Fitting a nanobody to an anticodon-binding domain

How does a binder hold a surface where greasy side chains sit among charges and exposed backbone? It has to cover the hydrocarbon while paying for the water it strips from polar groups. Our target is an anticodon-binding domain-containing protein from the Parcubacteria group. Every structure and binding effect here is predicted, not measured.

The target: MGSYGIGIGRLMGTIVELFADDKGLIWPESVAPFKLHIIELPSNKIEVKKMAEKIYKKVGEANVLYDDRDLRAGEKFADADLLGVPIQIIVSEKNIDSGKLELKNRKTGETKMISESEIDNLF

The starting nanobody: QVQLVESGGGLVQAGGSLRLSCTASGYIDNAGRRAWYRQAPGKERELVAAINRAGRTKYADSVKGRFTISRDNTKNTVSLQMDSLKPEDTAVYYCNALQLRLEPFGKIEFWGQGTQVTVSS

Structure prediction before any mutation:
Amino acid sequence: MGSYGIGIGRLMGTIVELFADDKGLIWPESVAPFKLHIIELPSNKIEVKKMAEKIYKKVGEANVLYDDRDLRAGEKFADADLLGVPIQIIVSEKNIDSGKLELKNRKTGETKMISESEIDNLF
Amino acid sequence: QVQLVESGGGLVQAGGSLRLSCTASGYIDNAGRRAWYRQAPGKERELVAAINRAGRTKYADSVKGRFTISRDNTKNTVSLQMDSLKPEDTAVYYCNALQLRLEPFGKIEFWGQGTQVTVSS
Repeated sequence: MGSYGIGIGRLMGTIVELFADDKGLIWPESVAPFKLHIIELPSNKIEVKKMAEKIYKKVGEANVLYDDRDLRAGEKFADADLLGVPIQIIVSEKNIDSGKLELKNRKTGETKMISESEIDNLF
Repeated sequence: QVQLVESGGGLVQAGGSLRLSCTASGYIDNAGRRAWYRQAPGKERELVAAINRAGRTKYADSVKGRFTISRDNTKNTVSLQMDSLKPEDTAVYYCNALQLRLEPFGKIEFWGQGTQVTVSS
């Protein structure tokens, strides 16, 4: 990253001192570099990837960190907790058949189930 | 903490126009949906128009082609341009906002107090 001014490393150091837990960072919503973290879980069902991509485009790429890597679910969860984006959306094979998505509050760990149609109204 | 304030209602002749405005007092995240609802005497409240963060709109069939919703996130306002007004449009119009909140975690909905629109024949 070729940037001028305050670098990402300096900002992250400050956040770790103020807002973190044993799993990583917890960005306050007002200063988070991304609003939403989309965690696409591994699946043989193409519907999982299609849903994650749909959410990414609906919310807007500038506001979203999208994890589409070919990694195990636990590795993606650990990375998401380390990076500390305040809202995580988990797109999984288990929930895709019911038309549901899991929202997670990074700070509290609380989860809510939402439908795809709610994405347009919330983000 | 957030209050929605409507303005622009009033009395107008059939065929006329009005522009409703809704401004949020206090901070509002511009990620959520904004909408206008209306309620005529003796009837249930109905959706008139909605607009999401990306600018996608939805309209009740009875107002399509006559009403236009818009939002200006820099001014925390949403507007409803109402053209070709009919006596059937007479109602109290309510501004509505839907947001995701982190504390408590979940959806929260805000409503304005309403503004009267009266269309005389």

Numbering runs sequentially along each chain, without an antibody scheme. Replacements are always in the binder, and the starting design is our first lead.

We begin with L98I, Q99F, L100V and F105N, all in CDR3. L98 rests on target N121 and L122, Q99 grazes L122, L100 meets target I87, L103 and F123, and F105 covers target residues 103–105 and 110–112. Predicted affinity drops sharply, and no reliable pose emerges. Shrinking two hydrophobic contacts at once may be responsible.

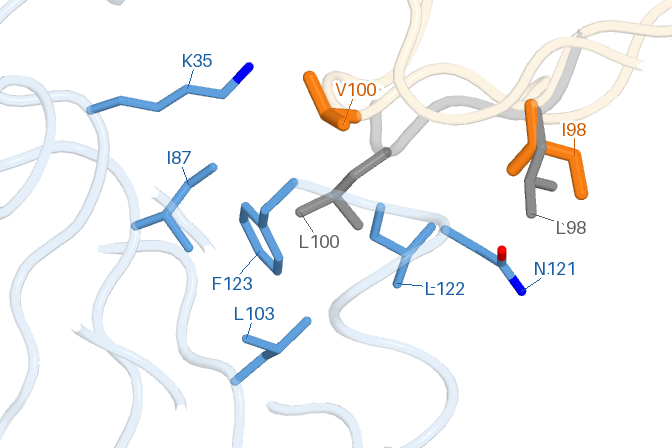
L100V and L98I, overlaid on the earlier pose near target I87, L103 and L122, with old side chains gray, new ones orange and target residues blue. Only one of the repeated predictions is pictured each time, with dashes for its possible hydrogen bonds; the text goes by what most predictions agree on, which may be fewer bonds.

Next come R33F and L98Q. R33, in CDR1, shares a backbone hydrogen bond with target N121, beside L98's contact with L122. The modelled interface is worse than the current lead's. F33 lies against target D120 and N121 without that bond, Q98 loses L122, and two salt bridges elsewhere disappear. Both side chains seem mismatched to their neighbors.

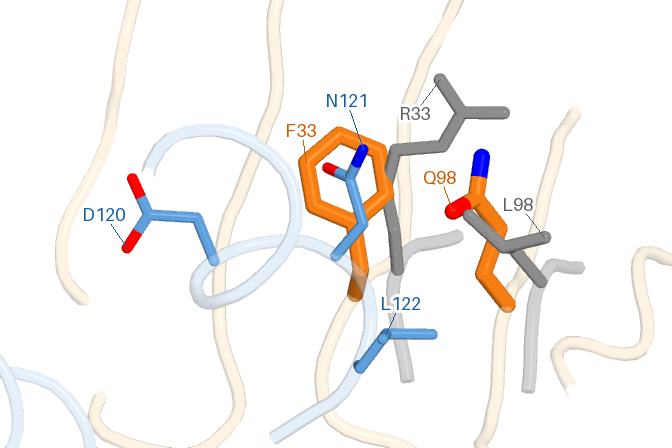
R33F and L98Q beside target D120, N121 and L122.

Now take D29G, G32N, L98M and F105E. Binder D29 bridges to target K35 but sits near the like-charged E29, G32 brushes target N121 and L122, and L98 and F105 make their nonpolar contacts. We expect a much poorer binder, with no dependable pose. A carboxylate on the surface that F105 covered is one plausible cost.

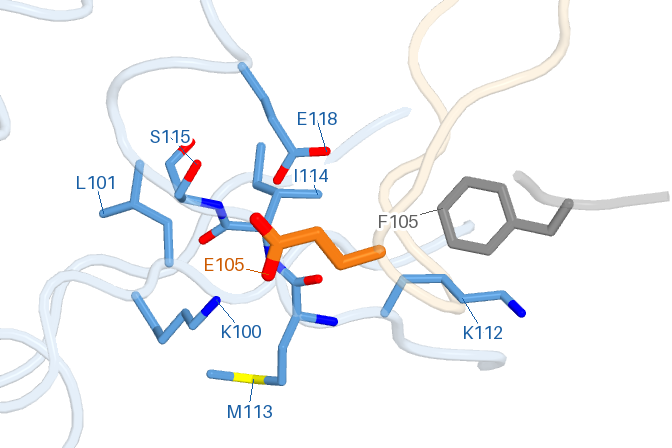
F105E, overlaid on the earlier pose near target K112, I114 and E118.

Consider R53I with F105L. R53, in CDR2, hydrogen-bonds to the backbone of target V59 and leans on F123, while F105 lies across the target's strands. Predicted affinity rises, and this mutant becomes the current lead. I53 contacts target V59, N63 and F123, bonding backbone to backbone with F123. L105 keeps the ring's partners and adds backbone hydrogen bonds to target E110 and K112. Perhaps smaller aliphatic groups let the main chains approach, though we cannot divide the credit.

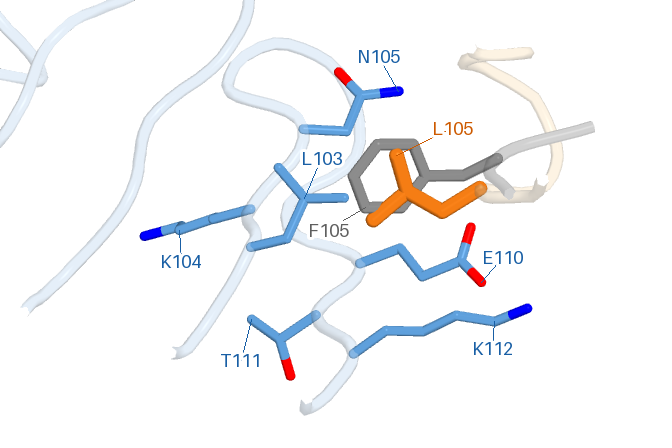
F105L against target L103, E110, T111 and K112.

On that background come A31D, N52G, A54V and I108L. A31 and I108 have no lasting contacts, N52 bonds to the backbone of target K58 and touches F123, and A54 skims target V59 and N63. The computed interface improves, so all four are carried forward. D31 forms a salt bridge with target K35, and V54 nestles against target K35, V59, N63 and F123. G52 hardly reaches the target and L108 stays clear. Binder R33 gains hydrogen bonds to N121, and I53 moves its backbone bond to L122. The added charge pair and hydrophobic coverage probably help.

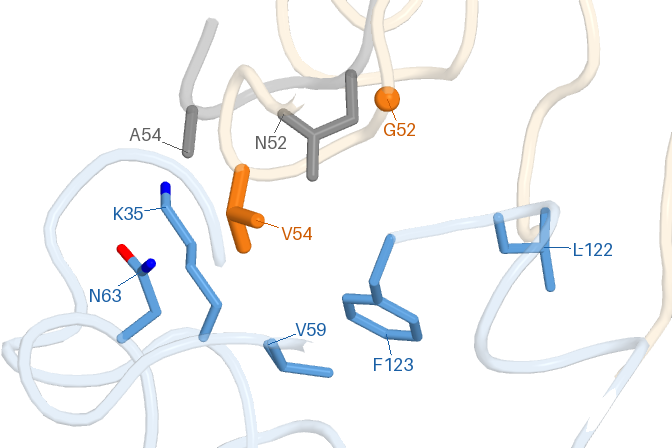
A54V and N52G near target K35, V59, N63 and F123, with the old binder overlaid on the new pose.

What about R33Q with G106E? R33 now bonds to target N121 at both backbone and side chain, while G106 has no regular partner. The prediction is a poorer binder than the current lead. Q33 makes only a backbone bond, E106 finds no partner, and D31's salt bridge goes. Glutamine may lack arginine's reach.

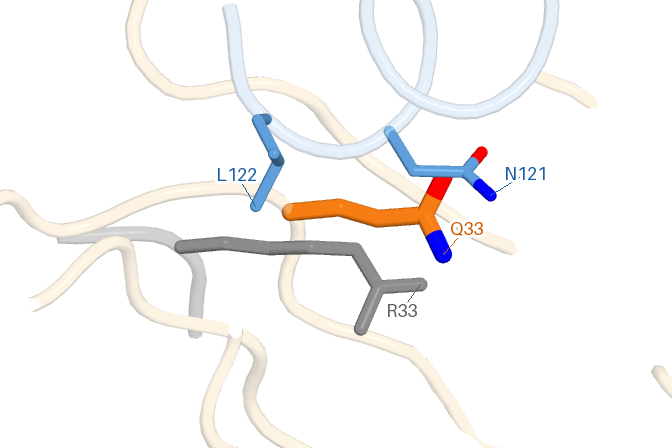
R33Q beside target N121 and L122.

Another mutant combines D31W, R56P, L98F and L105F. D31 pairs with target K35, R56 with target D120, L98 touches L122, and L105 holds its backbone bonds. Much affinity is lost in the model, and the pose shifts. W31 lies on target K35, V59 and F123, P56 disengages, F98 moves to N121, and F105 lacks the backbone bonds. The added rings apparently cannot repay those bonds and two salt bridges.

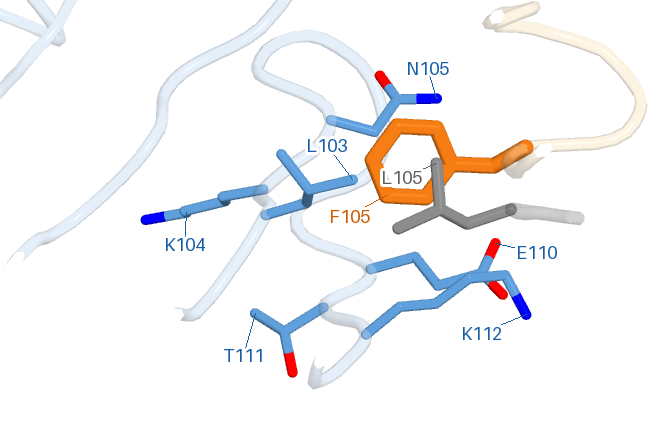
L105F against target L103, E110, T111 and K112.

We turn to R33Q with K107I. R33 holds target N121, and binder K107 forms a salt bridge with target E118. The predicted interface is worse. Q33 touches N121 without hydrogen bonding, and I107 rests on target E118 and L122. Trading polar bonds for simple contact seems unprofitable here.

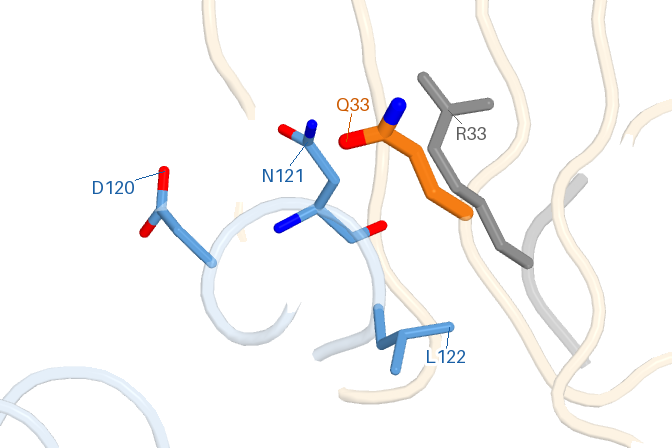
R33Q near target D120, N121 and L122.

Then we have I53R and L98Q. I53 sits on target L122 and F123, and L98 also touches L122. We expect a far weaker binder, and no pose is convincing. Arginine was accommodated at 53 originally, but together these replacements probably strip too much hydrophobic cover.

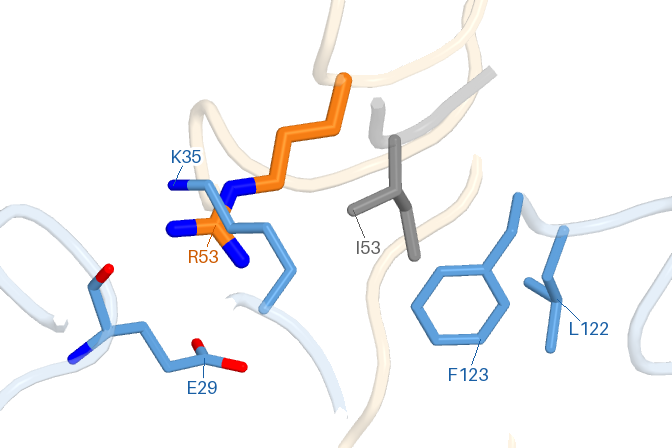
I53R, overlaid on the earlier pose near target K35, L122 and F123.

Now pair R33Q with Q99D. R33 bonds to target N121, while Q99 has no persistent contact. Predicted affinity falls steeply, leaving no trustworthy pose. Since the other R33Q mutants suffer less, the new acid may add a penalty, though the contacts do not explain it.

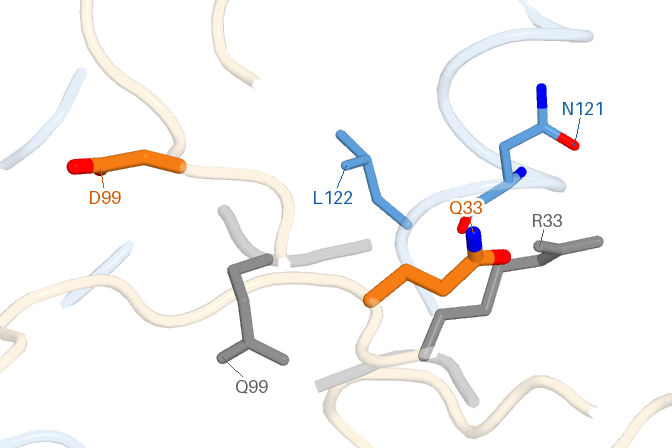
R33Q and Q99D near target N121 and L122.

Next are D29S, L98D, L100G and L105H. D29 sits near target E29, L98 touches L122, L100 now only grazes target I87 and L103, and L105 lies on the strands. The modelled interface is far worse, with no settled pose. Removing three leucines likely outweighs any relief of charge repulsion.

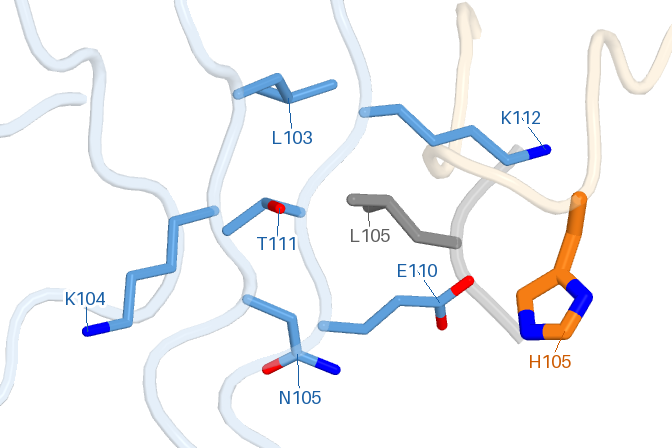
L105H, overlaid on the earlier pose near target L103, E110 and K112.

R33Y and K107F put aromatic rings where the binder bonds to target N121 and E118. The result is predicted to bind much more poorly. Y33 contacts target N121 and L122, and F107 reaches target K112, I114 and L122, but the hydrogen bonds and salt bridge are gone. Nonpolar contact again looks like a poor substitute.

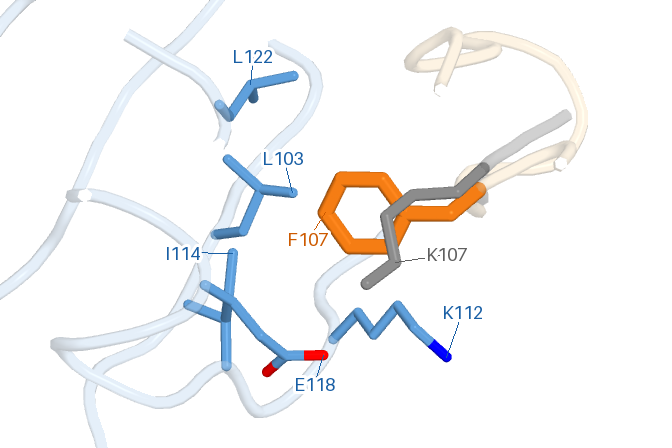
K107F among target K112, I114, E118 and L122.

Take G52I, R56K, L102Y and L105Y. G52 brushes target L122 and F123, and R56 bridges to D120 and bonds to target backbone. L102 contacts target E29 and I87 with a backbone bond to N105, and L105 holds the strands. Computed affinity plunges, and no credible pose is found. Three bulkier residues may crowd the interface.

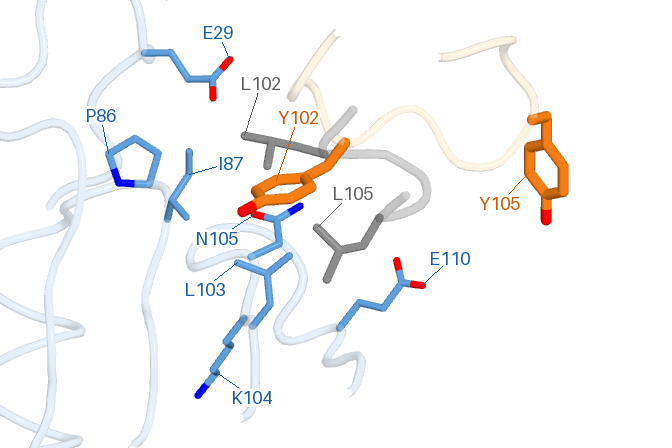
L102Y and L105Y, overlaid on the earlier pose near target E29, I87, L103 and N105.

With I53R and L98K, both outgoing residues touch target L122. The predicted interface is far worse than the current lead's, and the pose is unresolved. Two positive charges presumably make poor company for a leucine.

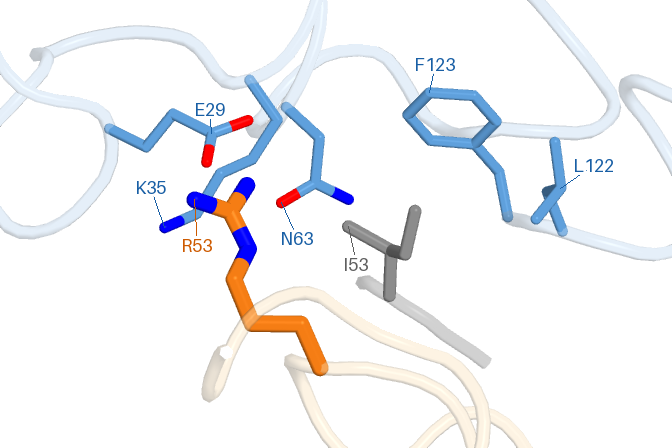
I53R, overlaid on the earlier pose near target N63, L122 and F123.

Another mutant carries N30S, I53R, L98Q and E103D. N30 has no steady partner, I53 and L98 flank target L122, and binder E103 bridges to target K107 and touches T108. We expect a much poorer binder, without a reliable pose. I53R and L98Q already fare this badly as a pair, so we learn little about the other replacements.

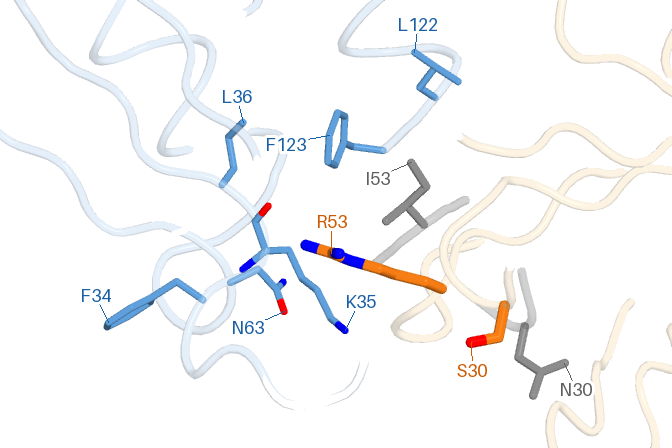
I53R and N30S, overlaid on the earlier pose near target K35, L122 and F123.

Now consider D29G and L98N. D29 lies near the negative target E29, and L98 rests on L122. Predicted affinity is greatly reduced. G29 makes no lasting contact, and binder D31 now approaches E29 instead. N98 scarcely reaches L122, and I53 loses it too. Uncovering that leucine is a likely cause.

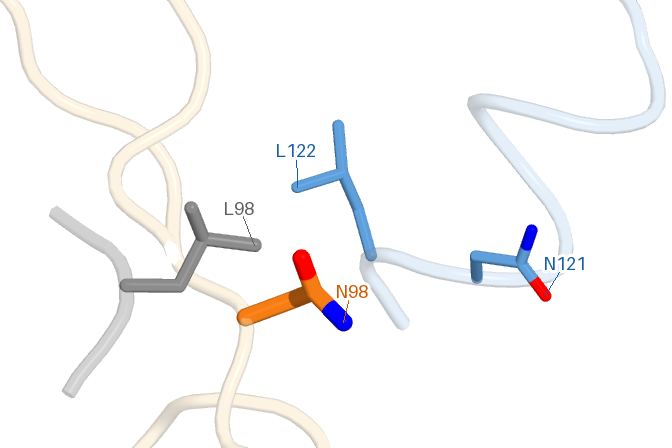
L98N beside target N121 and L122.

The best design therefore carries A31D, N52G, R53I, A54V, F105L and I108L. It is predicted to bind far better than the start, with moderate confidence in the interface.

Its sequence: QVQLVESGGGLVQAGGSLRLSCTASGYIDNDGRRAWYRQAPGKERELVAAIGIVGRTKYADSVKGRFTISRDNTKNTVSLQMDSLKPEDTAVYYCNALQLRLEPLGKLEFWGQGTQVTVSS

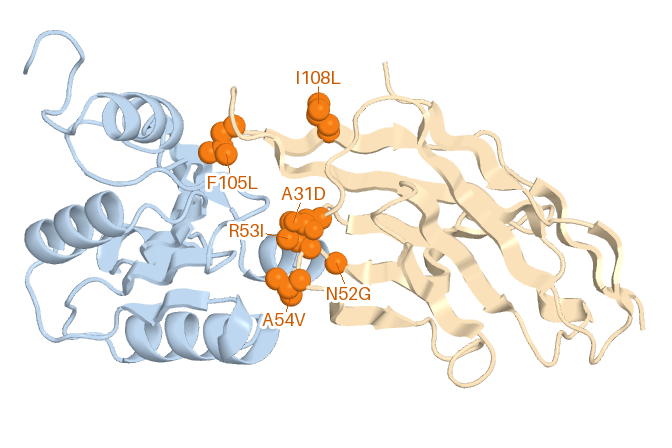
The whole final complex, target pale blue and binder pale orange, with side chains that differ from the start as orange spheres.

So what does this target want? The predictions favor aliphatic side chains: binder I53, V54 and L98 around target L122 and F123, L102 on target I87, and L105 on the strands, where it allows backbone bonds to E110 and K112. Around these they favor matched polar partners: binder D31 for target K35, R33 for N121, R56 and K58 for D120, E103 for target K107, and binder K107 for E118.

They disfavor polar or charged residues at 98, rings in place of the polar partners, and a ring, charge or polar group at 105. Every mutant that replaces R33 or L98 is predicted to bind worse. Since no replacement is tested alone, these preferences remain inferences from combinations.